# A nanobody against a fungal A/B barrel protein

Our starting design is a 116-residue nanobody, modelled against a helix, a loop and a strand of the stress-response A/B barrel domain-containing protein from Tremella mesenterica.

The target: MSYQHIVAFKLASPDLLPSFVEEFKTLSQNCLDKNGQRYIKSIRGGKQISPEGMDGGMQVVFIVEFDDKEHAGYYLDNDSAHADFKKLARVKYQVNGVFCLDFVEGQF

The starting nanobody: EVQLVESGGGLVQAGGSLRLSCAASGSIADFDVVGWYRQAPGKQRVVVASIIDSDFTYYSNSVKGRFTISRDNAKNTVYLQMNSLKPEDTAVYYCWLQREDFPSYWGQGTQVTVSS

Every structure and outcome here is inferred from computed predictions, with nothing measured. Numbering runs sequentially along each chain and follows no antibody scheme.

The binder's CDR2 covers the target helix, with I52, F56 and Y58 spread over target K87, L88, R90, V91 and K92. From CDR1, D32 forms a salt bridge with target R90. CDR3 hydrogen-bonds to that same arginine and lays F102 along the target's loop and strand, while framework residues meet target Q94. Each trial builds on the best design so far, which we call the current lead.

## The CDRs around the helix and strand

We begin with binder I52, which rests against target K87, R90 and V91. How would I52T change the binder's engagement with the target? It greatly weakens predicted engagement. No reliable pose emerges, so we can only infer that the smaller, more polar threonine is a poor partner for valine and the hydrocarbon stems of lysine and arginine.

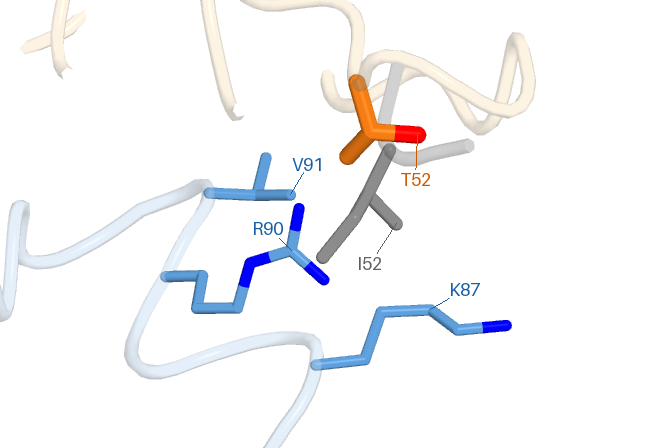
Binder mutation I52T beside target K87, R90 and V91, with the old side chain gray, the new one orange and target residues blue. Throughout, dashed lines are the polar contacts of just the one model drawn; a bond that most other predictions lack is treated as absent in the text.

Binder D53 has no lasting target contact, and S104 only brushes target N96. Does the D53E, S104Q variant bind more tightly than the current lead? No, it is predicted to bind less tightly. E53 grazes target K87, Q104 finds no stable partner, and binder F102 loses its contact with target G97. CDR3 may be unsettled, but this trial cannot separate the two mutations.

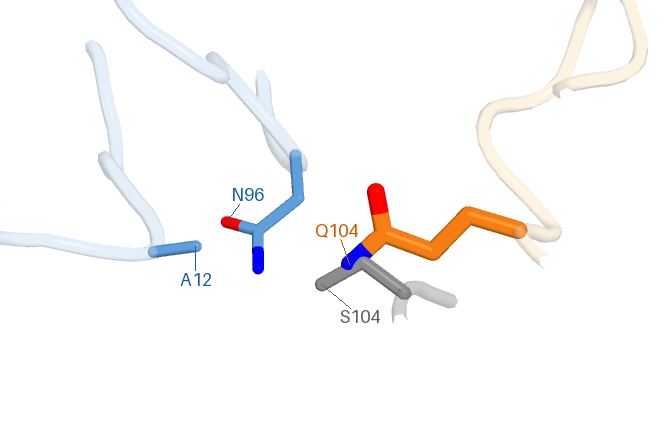
Binder mutation S104Q with target A12 and N96.

In CDR1, A29 makes no consistent contact with the target. Is the A29S variant a stronger binder than the current lead? No, it is modelled as equivalent. Serine finds no contact either, so its hydroxyl probably has little to do.

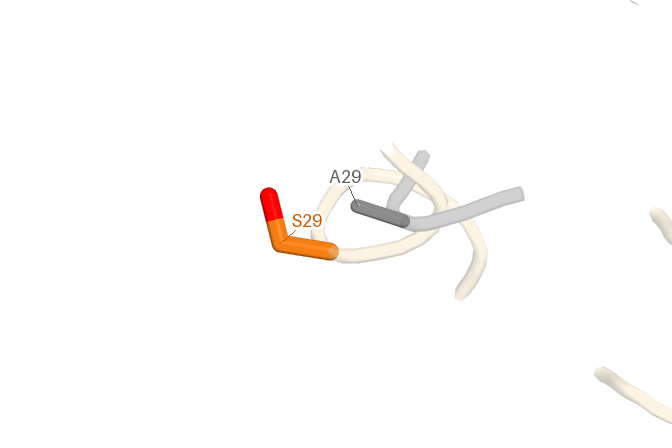
Binder mutation A29S, with no target residue near enough to draw.

In CDR3, F102 lies against target R90, V95, N96, G97 and V98. How would F102H change engagement? It weakens it in the prediction. Histidine keeps no lasting contact, and hydrogen bonds disappear between binder Q98 and the target V95 backbone, and between the binder R99 backbone and target R90. A smaller, more polar ring seems ill suited to this surface.

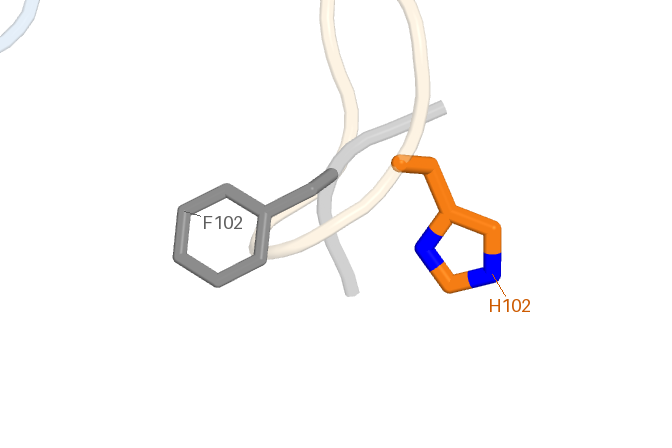
Binder mutation F102H, with the old binder laid onto the new pose and no target residue within drawing range.

Another binder phenylalanine, F31 in CDR1, has no stable target contact. Does the F31G variant bind more tightly than the current lead? Yes, far more tightly by prediction, and it becomes the current lead.

The backbone of G31 now hydrogen-bonds to target R90. Binder D53 gains a salt bridge with target K87, and F56 reaches target D84 and L88. In exchange, the binder gives up the D32 salt bridge with target R90 and the packing of Y37 on target Q94 and Y58 on target L88. Removing a bulky ring and freeing the backbone plausibly lets the loops settle better around the helix.

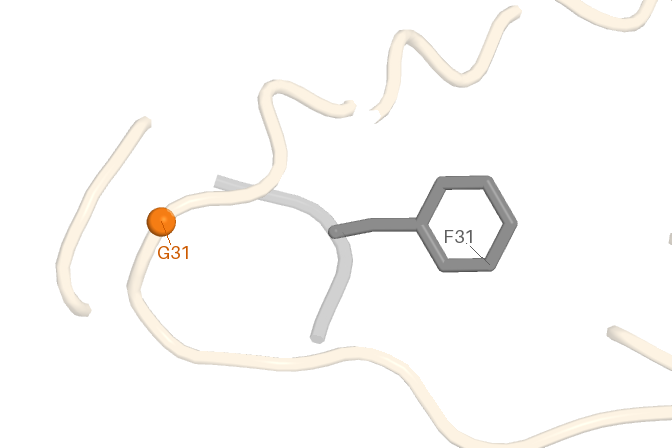
Binder mutation F31G, with the old binder superimposed on the new pose and no target residue close enough to show.

Binder I52 now touches target K87 and V91, while Y58 touches target V91 and K92. Is the I52T, Y58W variant a stronger binder? No, it is predicted to be far weaker, and its placement is too uncertain to read contacts. I52T alone was similarly damaging, so it may explain the loss, leaving the effect of tryptophan unknown.

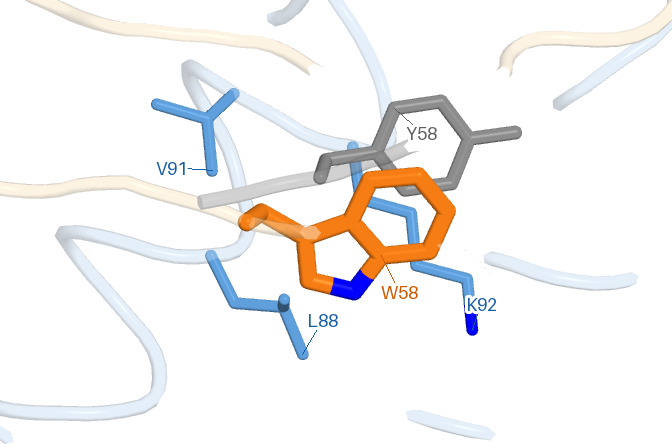
Binder mutation Y58W with target L88, V91 and K92.

In CDR3, E100 only skims target R90. How would E100W change engagement? It weakens computed engagement. Tryptophan does pack against target R90 and V95 through V98, and binder W96 and Q98 gain contacts with target Q94. But Q98 loses its backbone hydrogen bond to target R90 and its bond to the target V95 backbone, and binder F56 leaves target L88. The new ring may compete for the surface that F102 already covers.

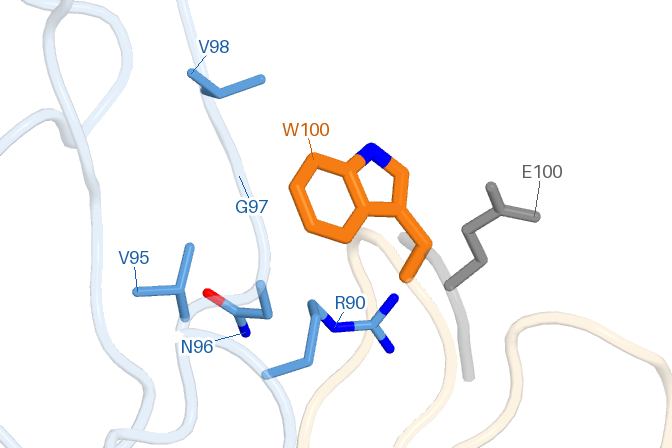
Binder mutation E100W with target R90 and V95 through V98, the old binder laid onto the new pose.

In CDR2, S50 touches target V91 and hydrogen-bonds to its backbone, while Y58 leans on target V91 and K92. Does the S50A, Y58F variant bind more tightly? No, about as tightly in the prediction, and neither mutation is kept. Both residues retain their packing, although the hydrogen bond is gone. Unless the two effects cancel, fit seems to matter more here than either hydroxyl.

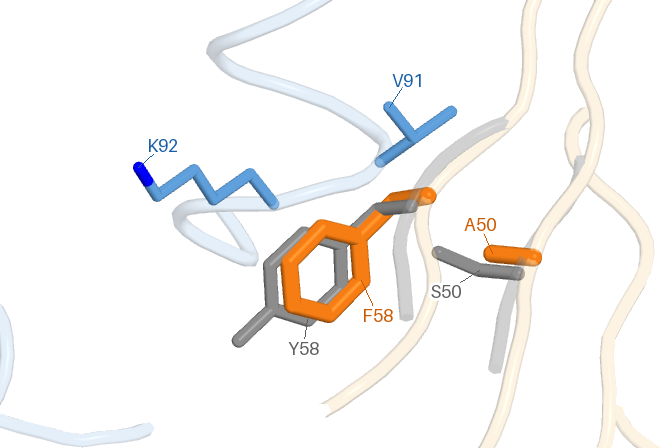
Binder mutations Y58F and S50A with target V91 and K92.

## The rim and the CDR3 contact patch

With G31 in place, binder A29 still lacks a regular target contact. Is the A29S variant a stronger binder in this setting? No, again equivalent by prediction, so alanine stays. Serine remains without a partner, and although binder Y37 regains its packing against target Q94, that brings no evident benefit.

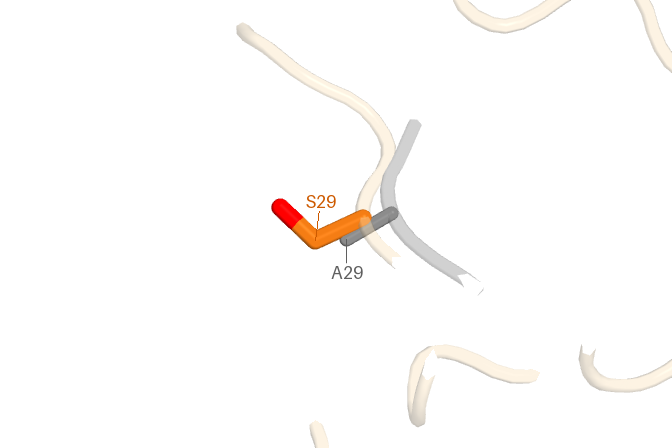
Binder mutation A29S, too far from the target for any of its residues to be drawn.

Binder G31 bonds through its backbone to target R90, and F102 covers target R90 and V95 through V98. How would G31D with F102G change engagement? The pair weakens modelled engagement. D31 preserves the backbone bond, but G102 has no lasting contact, and binder Q98 and R99 lose hydrogen bonds to the target. The missing ring is the likelier cause, though neither mutation is tested alone.

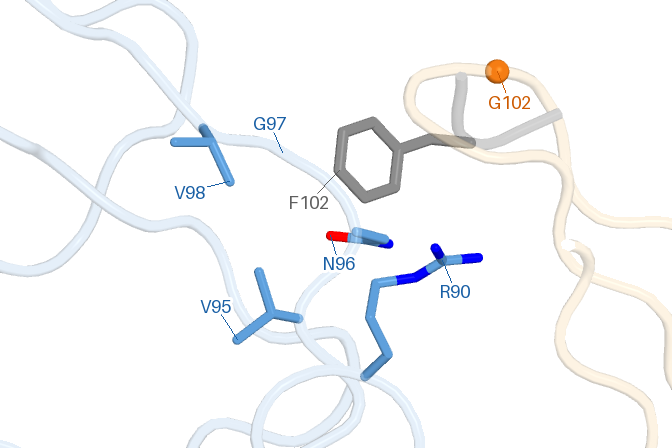
Binder mutation F102G with target R90 and V95 through V98.

In CDR2, S54 has no settled target contact. Does the S54R variant bind more tightly than the current lead? No, it is expected to bind about as tightly, and it is not carried forward. Binder Y37 again picks up packing with target Q94, but the arginine finds no partner, which probably explains why its charge adds nothing.

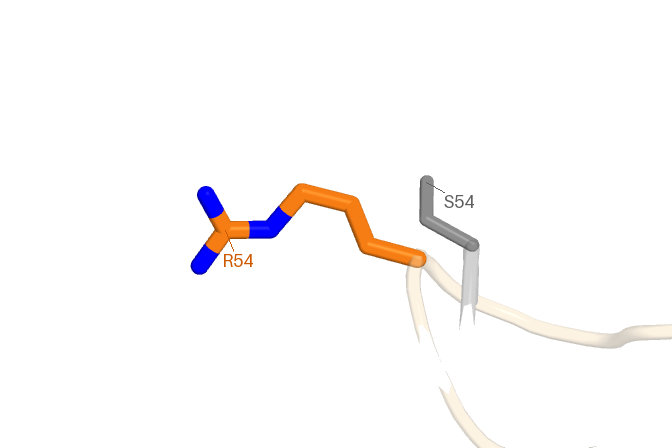
Binder mutation S54R, with no target residue close enough to appear.

Return to binder F102, spread across target R90 and V95 through V98. Is the F102S variant a stronger binder? No, weaker by prediction. Binder S102 and D101 form backbone hydrogen bonds to target N96, and W96 and Q98 add packing. Yet Q98 loses hydrogen bonds to target R90 and V95, and R99 loses its bond to R90. The new contacts apparently cannot replace the ring's broad coverage.

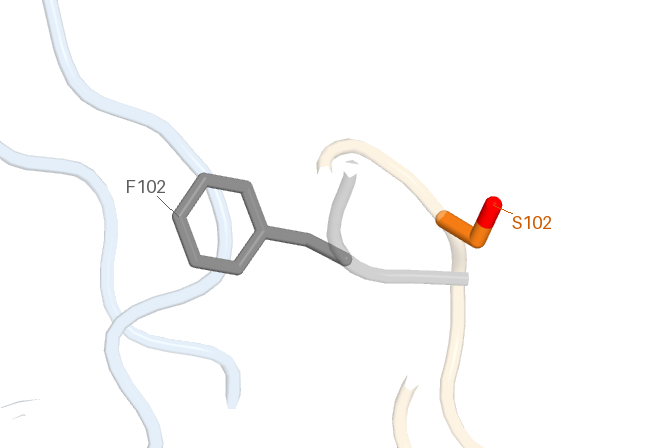
Binder mutation F102S, with the old binder overlaid on the new pose and no target residue near enough to draw.

Asparagine is larger than serine, with a flat amide. How would F102N change engagement at that same patch? It weakens predicted engagement. N102 merely grazes target N96, and although binder W96 gains contact with target Q94, the bonds from Q98 to target V95 and R99 to target R90 are lost. An amide probably offers too little nonpolar surface.

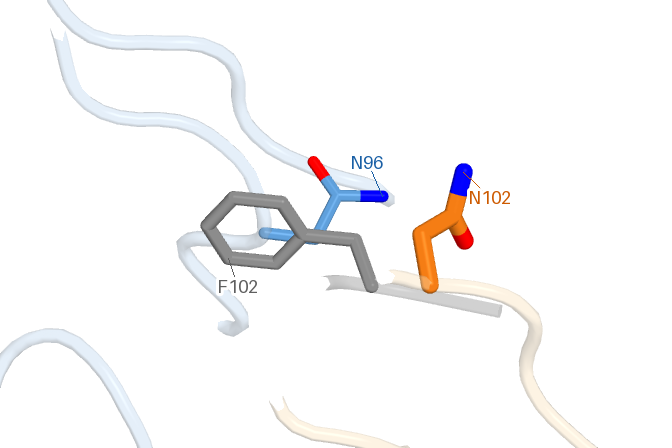
Binder mutation F102N with target N96, the old binder laid onto the new pose.

Binder D53 now forms a salt bridge with target K87, while P103 in CDR3 has no persistent contact. Does the D53E, P103T variant bind more tightly? Yes, it is predicted to, and both mutations join G31 in the current lead.

E53 keeps the salt bridge and also packs against K87, and binder Y37 regains packing with target Q94. Glutamate's extra methylene may suit the lysine's long stem, or replacing proline may relax CDR3. We cannot credit either alone, especially since D53E was part of a losing pair before G31 was present.

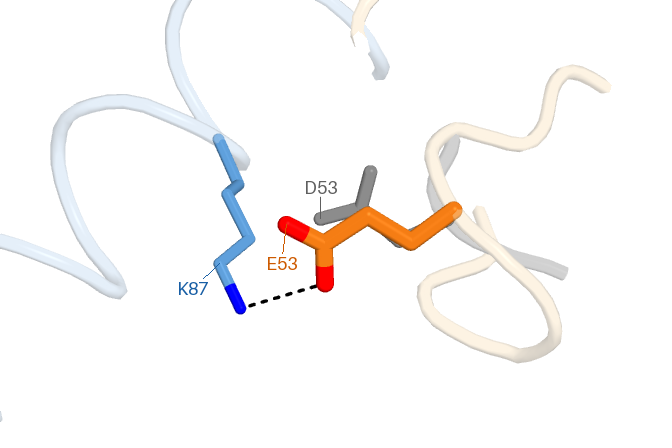
Binder mutation D53E with target K87.

Next to the new threonine, binder F102 still spans target R90 and V95 through V98. Is the F102P variant a stronger binder than the current lead? No, it is computed to be weaker. Proline touches only target N96. No neighbouring hydrogen bonds are lost this time, which suggests that phenylalanine's packing matters in itself.

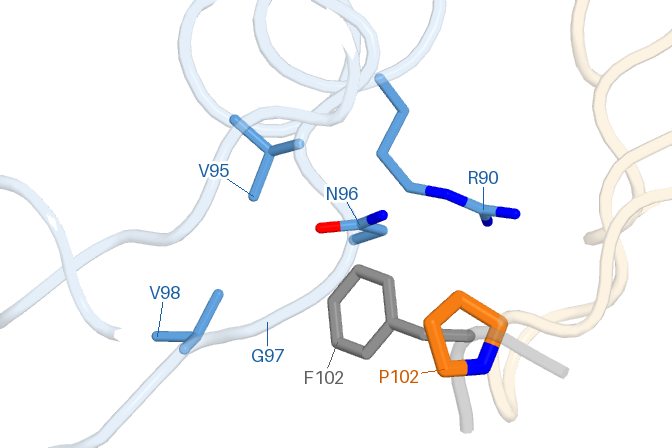
Binder mutation F102P with target R90 and V95 through V98.

## The helix face around target V91

Binder F56 covers target D84, K87, L88 and V91, while Y58 meets target V91 and K92. How would F56Y with Y58N change engagement? Together they weaken it in the prediction. Y56 no longer reaches D84, while N58 keeps the same partners. Packing also disappears between binder Y37 and target Q94, and between binder S50 and target V91. A more polar pair may cover this largely nonpolar face less well, but either mutation could be responsible.

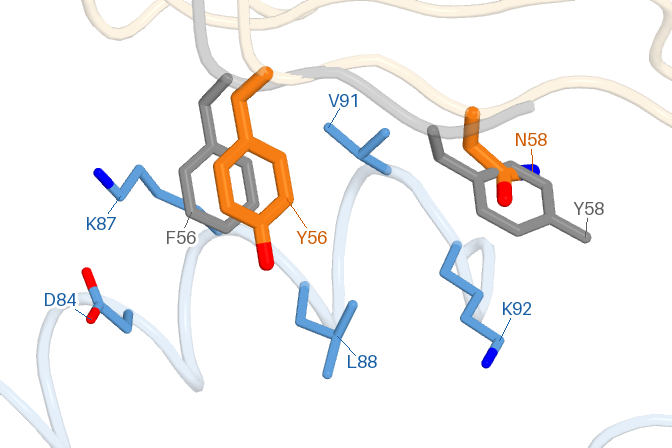
Binder mutations F56Y and Y58N with target D84, K87, L88, V91 and K92.

Take binder F56 on that same helix face, together with E100, which lightly touches target R90. Does the F56W, E100W variant bind more tightly? No, less tightly as modelled. W56 loses target D84, binder E53 stops packing against target K87, and W100 only brushes R90. The larger ring at 56 may fit less well, but E100W was already unfavorable alone.

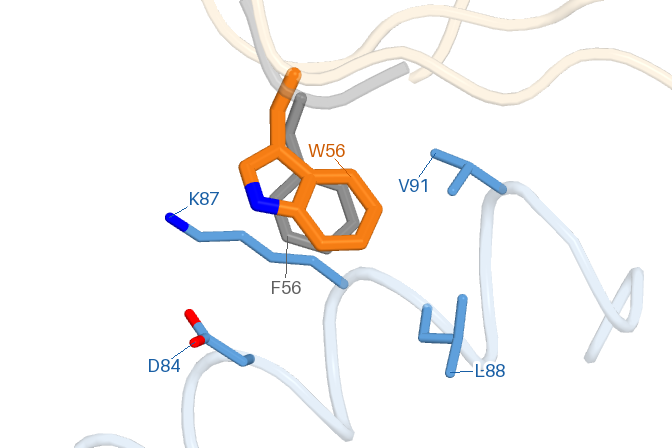
Binder mutation F56W with target D84, K87, L88 and V91.

In CDR1, V33 sits against target R90 and V91, while binder S50 touches V91 and bonds to its backbone. Is the V33R, S50M variant a stronger binder? No, it is predicted to be far weaker. There is no dependable pose to inspect. Longer side chains may crowd V91, and arginine may repel target R90, but we cannot tell these possibilities apart.

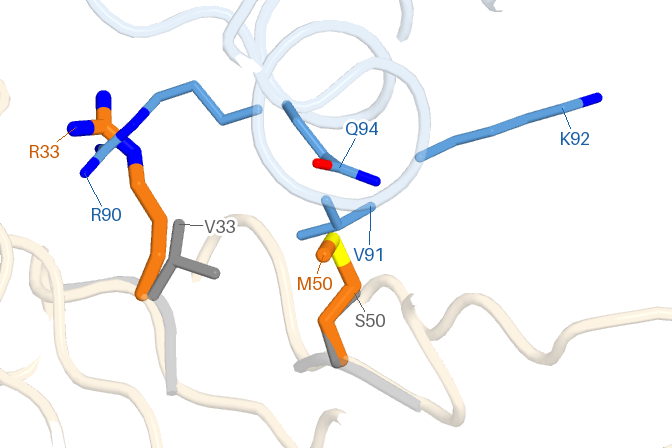
Binder mutations V33R and S50M with target R90, V91, K92 and Q94, the variant laid onto the earlier design's pose.

## The whole interface

The best design overall carries F31G, D53E and P103T. It is predicted to bind far better than the starting nanobody, with a confidently modelled interface.

Its sequence: EVQLVESGGGLVQAGGSLRLSCAASGSIADGDVVGWYRQAPGKQRVVVASIIESDFTYYSNSVKGRFTISRDNAKNTVYLQMNSLKPEDTAVYYCWLQREDFTSYWGQGTQVTVSS

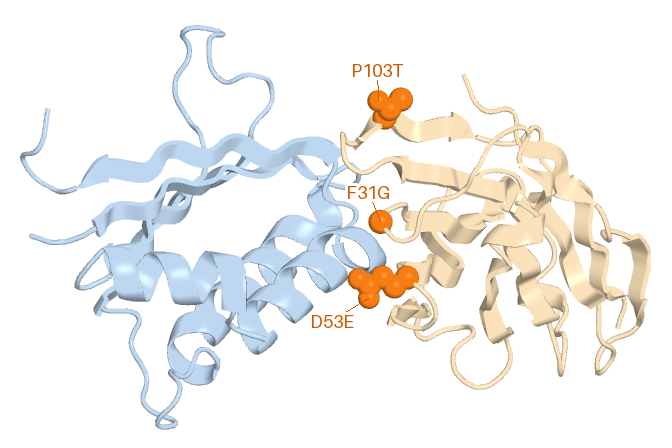
The whole final complex, with the target pale blue, the binder pale orange and side chains that differ from the start as orange spheres.

So what does this target want? Around target R90, the predictions favor hydrogen bonds from binder G31, Q98 and R99, even at the cost of the original salt bridge. Glycine in place of phenylalanine at 31 is the clearest single gain. Along target V95 through V98, they favor the broad, nonpolar ring of binder F102 over every replacement tried.

On the helix, they favor compact residues at binder 33 and 50, isoleucine at 52, and aromatic rings at 56 and 58, all gathered around target V91. The hydroxyls at 50 and 58 appear dispensable. An acidic residue at 53 pairs with target K87, with glutamate doing best in the company of T103, and framework Y37 and V47 support target Q94.

The predictions argue against threonine at binder 52, tryptophan at 100, smaller or polar residues at 102, and enlarging 33 and 50 together. The mutations tried at 29 and 54 make little difference. Above all, weigh each new contact against the packing and hydrogen bonds it displaces.